Target: an archaeal metallophosphoesterase, possibly a single domain of it: MTKIYDFEVLDRCLYWKKKKTLIIGDLHLGYESSLSERGYSVPRTQKEENYDILRKIIEKLKNKIERIIFLGDIKHYFGGIFRQEFEDFENLIKFIEKELGTKPPIVITKGNHDNMLQPILANYKNIRLVDYLLEEKRLFVHGDSESTKKCYEIIKSNRCKLVVLGHFHPAFVLKDKKGVKEEKFKCFLYGYSNEFRKEVIFVPSFFPLIEGSDVIKDLEIYEKGMKILAITTDGKNYLFDKI

Starting nanobody, numbered sequentially along the chain: QVQLVESGGGLVQAGGSLRLSCAVSGRTSSITSMGWFRQAPGKEREFVATIDWSDGTTLYADSVKGRFTISRDTAKNMVFLQMNSLKIEDTALYYCAVFALELSPDGSSGETKTYWGQGTQVTVSS

All structures and binding effects described here came from computation, not from experiment.

## Variant 1

Together, L59Q and S108I were predicted to destabilize the complex severely. In the starting nanobody, Leu59 of CDR2 lay against the target's Gly80 and Ile81, and Ser108 of CDR3 made a backbone hydrogen bond to the target's Tyr132. The variant could not be placed reliably, so it was unclear whether the polar glutamine or the branched isoleucine mattered more. The starting design remained the parent, the best so far and the base for further swaps.

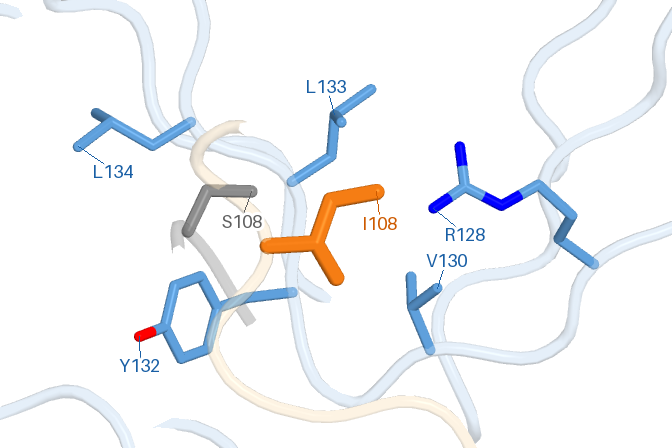
S108I with the old side chain in gray, the new one in orange, and target residues including Tyr132, Leu133 and Leu134 in blue. Here and below, any dashes link polar atoms that lie close in one sampled model; only those that persist from model to model count as bonds in the text.

## Variant 2

With T57I in CDR2 and S104R in CDR3, the modelled interface deteriorated sharply. Neither original residue had touched the target consistently, yet the variant had no dependable binding mode. The contacts did not explain this, and both swaps were dropped.

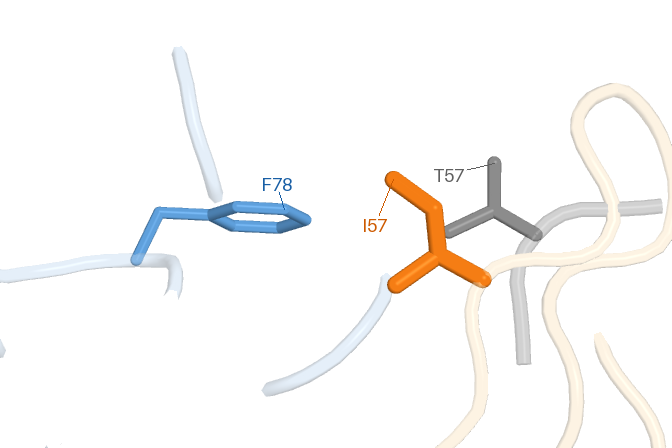
T57I shown with the target's Phe78.

## Variant 3

The pairing of T50K and E111R was far inferior by the score. Thr50 in CDR2 had rested on the target's Pro119, while Glu111 in CDR3 lay across the target's Arg128 and Val130 and formed a salt bridge with the arginine. No reliable pose emerged. Reversing that charge plausibly caused repulsion, though a lysine beside the nonpolar proline may also have hurt. The parent stood.

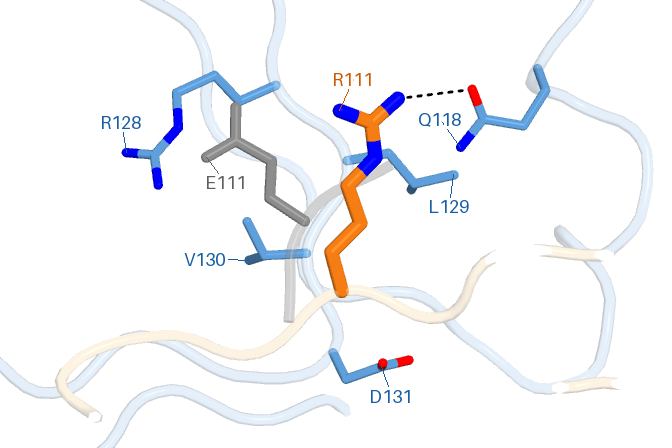
E111R beside the target's Arg128, Val130 and neighboring residues.

## Variant 4

G110P, in CDR3, was predicted to destabilize the complex. Like the glycine, proline kept a main-chain hydrogen bond with the target's Asp131. However, the binder's Ser108 lost its bond to the target's Tyr132, and its Leu59 shifted from the target's Ile81 to Phe82. The rigid ring may have strained the loop, and glycine was retained.

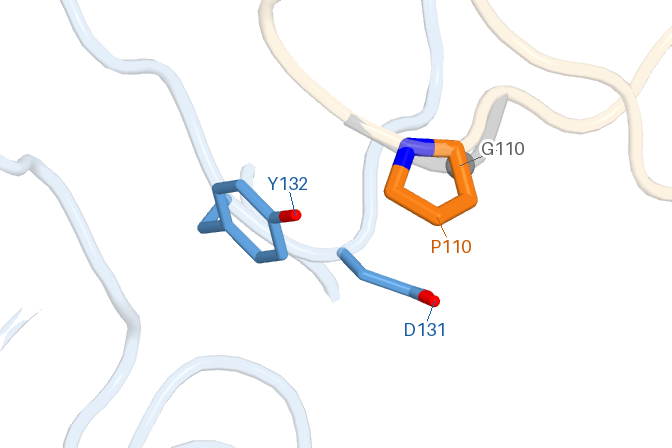
G110P next to the target's Asp131 and Tyr132.

## Variant 5

When F99I and G110R were combined in CDR3, the modelled interface improved. Phe99 had touched the target's Gln118 and Ala122, whereas the smaller isoleucine reached only Gln118. Arg110 preserved the main-chain bond with the target's Asp131, added a salt bridge to it, and laid its side chain against both Asp131 and Tyr132.

The neighboring hydrogen bonds also rearranged. The binder's Ser108 and Ser109 gave up theirs to Tyr132, while the backbones of its Asp106, Gly107 and Ser108 engaged the target's Arg159, Tyr132 and Leu134, respectively. Its Phe47 lost contact with the target's Phe86. Filling the space beside position 110 was a plausible benefit, but neither swap was tested alone. This variant became the parent.

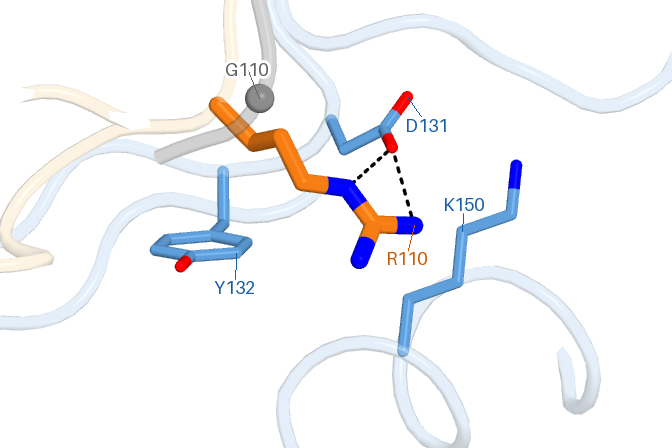
G110R with the target's Asp131, Tyr132 and Lys150.

## Variant 6

A large destabilization was predicted for D106W. Asp106 in CDR3 had bonded through its backbone to the target's Arg159, and the tryptophan variant found no trustworthy pose. A bulky ring may have disturbed the loop or cost a favorable negative charge near that arginine. Aspartate stayed.

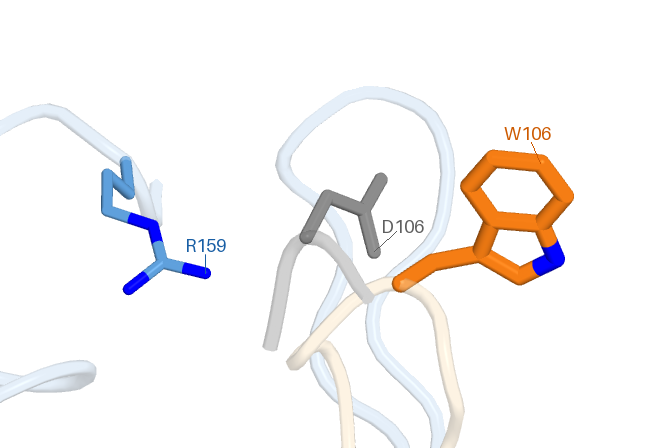
D106W near the target's Arg159.

## Variant 7

R110Y with T112L proved far inferior to the parent by the score. Tyrosine removed the charge that had paired with the target's Asp131. Leucine replaced a CDR3 threonine that fitted against the target's Gln118 and Leu129 and shared a main-chain bond with the latter. Either side chain could have crowded the target's strand, but the pose was too uncertain to tell. Neither was kept.

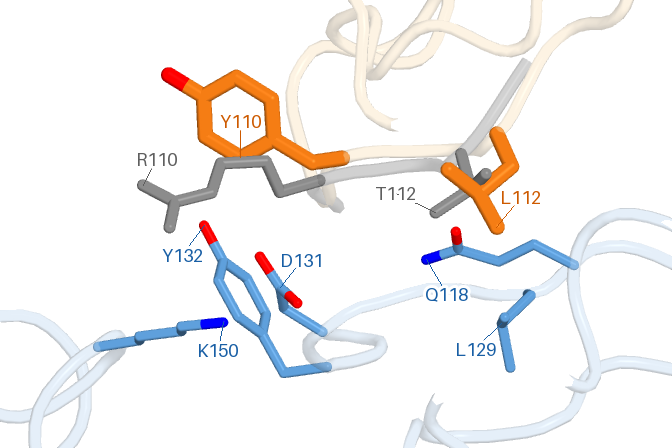
R110Y and T112L among the target's Gln118, Leu129, Asp131 and Tyr132.

## Variant 8

R110L alone was predicted to stabilize the complex. Leucine gave up the salt bridge but retained the main-chain bond with the target's Asp131 and the packing against Asp131 and Tyr132. The binder's Glu111 gained contact with the target's Arg128, while its Gly107 lost the bond to Tyr132. The salt bridge was evidently dispensable in the model, perhaps because a compact nonpolar side chain covered this surface with less flexibility to lose. Leu110 was carried forward, along with Ile99.

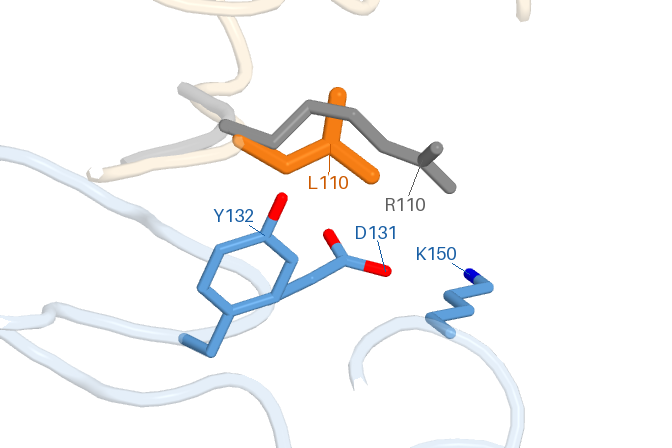
R110L alongside the target's Asp131, Tyr132 and Lys150.

## Variant 9

The modelled interface deteriorated greatly with L110W. Leucine had nestled against the target's Asp131 and Tyr132, but with tryptophan no convincing complex formed. The indole was probably too large for the site, a reading consistent with the earlier tyrosine variant. Leucine remained.

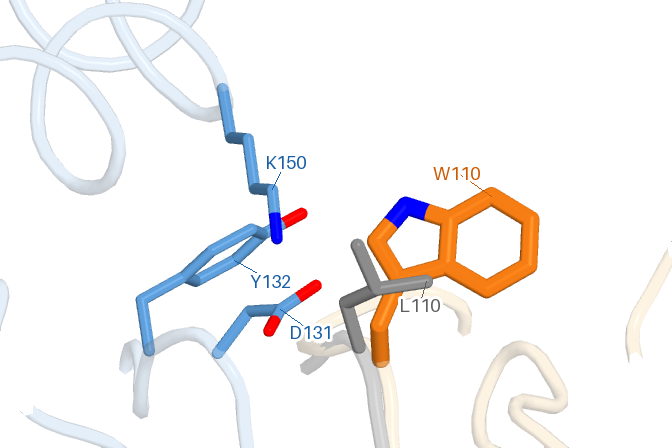
L110W with the target's Asp131, Tyr132 and Lys150.

## Variant 10

By the score, T57V with L110E was inferior to the parent. Val57 merely grazed the target's Met116, where threonine had made no lasting contact. Glu110 kept the main-chain bond and the contact with the target's Tyr132, but brought a negative charge close to its Asp131. Repulsion may have outweighed the return of the binder's Gly107 bond to Tyr132, although the valine's share was unknown. Both swaps were discarded.

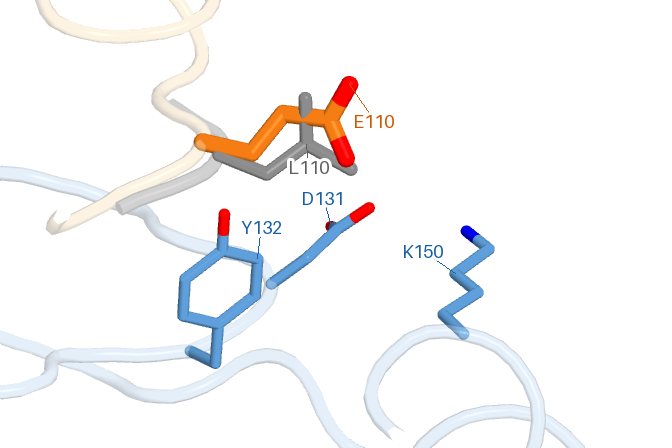
L110E beside the target's Asp131, Tyr132 and Lys150.

## Variant 11

I99F and L103Y, both in CDR3, gave a variant superior by the score. The restored phenylalanine again spanned the target's Gln118 and Ala122, while Tyr103, like the leucine before it, only brushed the target's Tyr132. The binder's Leu59 regained the target's Ile81, and its Gly107 bonded to Tyr132 again. Its Phe47 and Leu59 both left the target's Phe82. Fuller coverage of the helix by the aromatic ring was a reasonable explanation, though the swaps were not separated. Both entered the new parent.

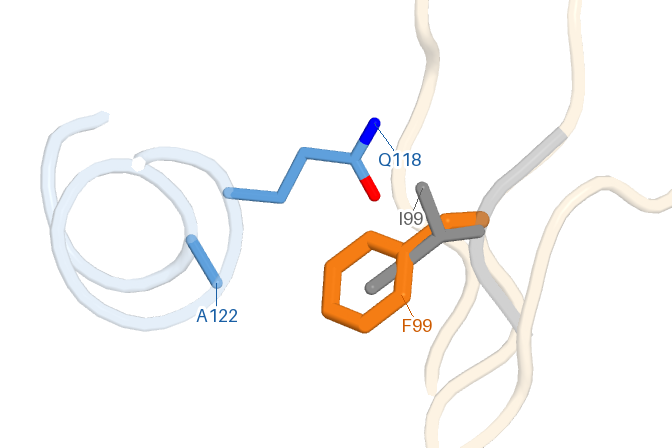
I99F facing the target's Gln118 and Ala122.

## Variant 12

E111Y plus T112A was predicted to destabilize the complex markedly. Tyrosine could not reproduce the glutamate's salt bridge with the target's Arg128, and alanine offered less surface than threonine to its Gln118 and Leu129. With no credible pose, the cost could not be divided between them. The parent was unchanged.

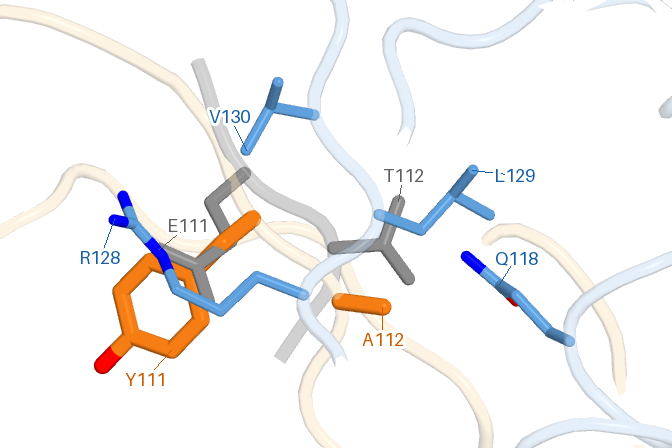
E111Y and T112A with the target's Gln118, Arg128, Leu129 and Val130.

## Variant 13

Under S33T and L110T, the modelled interface deteriorated substantially. Position 33 in CDR1 only skimmed the target's Gln118, before and after. Thr110 still bonded to and touched the target's Asp131, but replaced leucine's packing on Tyr132 with a hydrogen bond. Lost nonpolar coverage may have contributed, although these modest changes did not fully explain so large a drop. Neither swap was adopted.

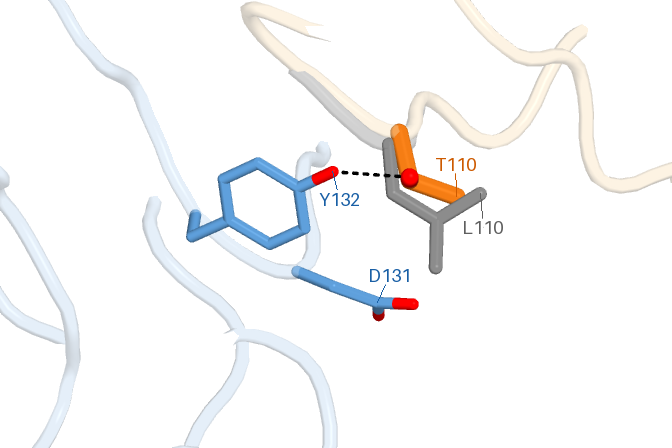
L110T next to the target's Asp131 and Tyr132.

## Variant 14

L59K with G107R came out far inferior by the score. Leu59 had sat against the target's Ile81 and Met116, a hydrophobic patch poorly suited to a charge. Gly107 in CDR3 had bonded through its backbone to the target's Tyr132, possibly in a conformation that arginine disfavors. The variant's placement was unreliable, so both explanations remained tentative, and the parent was retained.

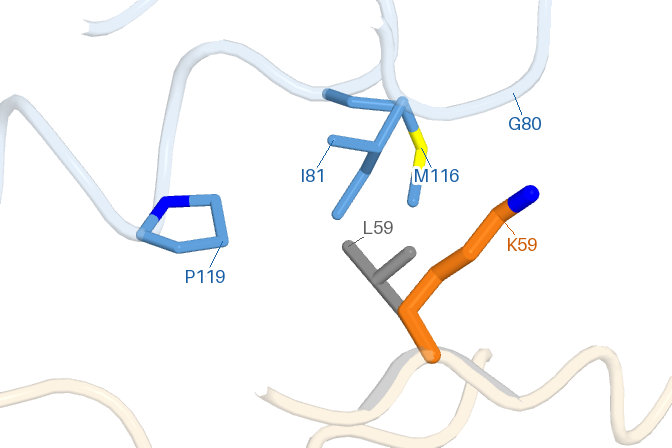
L59K, with the variant laid onto the parent's pose, near the target's Gly80, Ile81, Met116 and Pro119.

## Final design and target preferences

Variant 11 was the best overall. It differed from the start by L103Y and G110L, had a confidently modelled interface, and was far superior by the score.

Final sequence: QVQLVESGGGLVQAGGSLRLSCAVSGRTSSITSMGWFRQAPGKEREFVATIDWSDGTTLYADSVKGRFTISRDTAKNMVFLQMNSLKIEDTALYYCAVFALEYSPDGSSLETKTYWGQGTQVTVSS

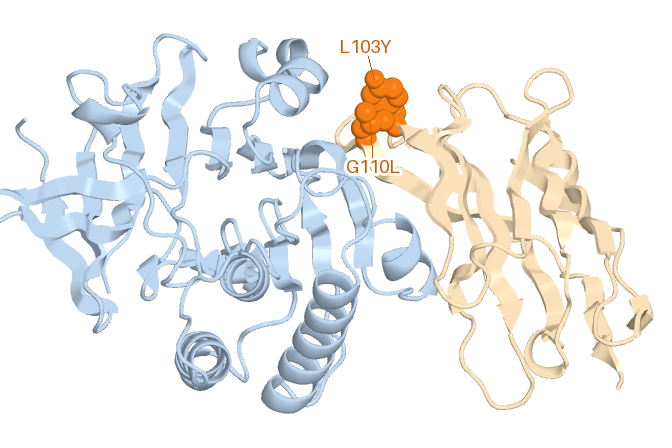
The whole final complex, with the target in pale blue, the binder in pale orange, and side chains that differ from the start as orange spheres.

The predictions favored a CDR3 running along the target's strand from Arg128 to Leu134, with main-chain bonds from the binder's Ser108, Leu110 and Thr112. Position 110 did best with a medium-sized aliphatic side chain against the target's Asp131 and Tyr132. The best design also kept an acidic Glu111 opposite the target's Arg128, and the small residues Asp106 and Gly107 bonding to its Arg159 and Tyr132.

On the target's helix, the binder's aromatic Phe37, Phe47, Phe99 and Trp116 collectively covered Gln118, Pro119 and Ala122, while its Arg45 hydrogen-bonded to Asn123. Its hydrophobic Leu59 met the target's Ile81 and Met116, and its Asp62 paired with the target's Arg83. Of these binder positions, only 59 and 99 were varied.

The predictions argued against proline or tryptophan at binder position 110 and tryptophan at 106. With less certainty, since the swaps came in pairs, they also disfavored tyrosine, glutamate or threonine at 110, losing the acid at 111, replacing Thr112, enlarging residues 107 or 108, and making position 59 polar.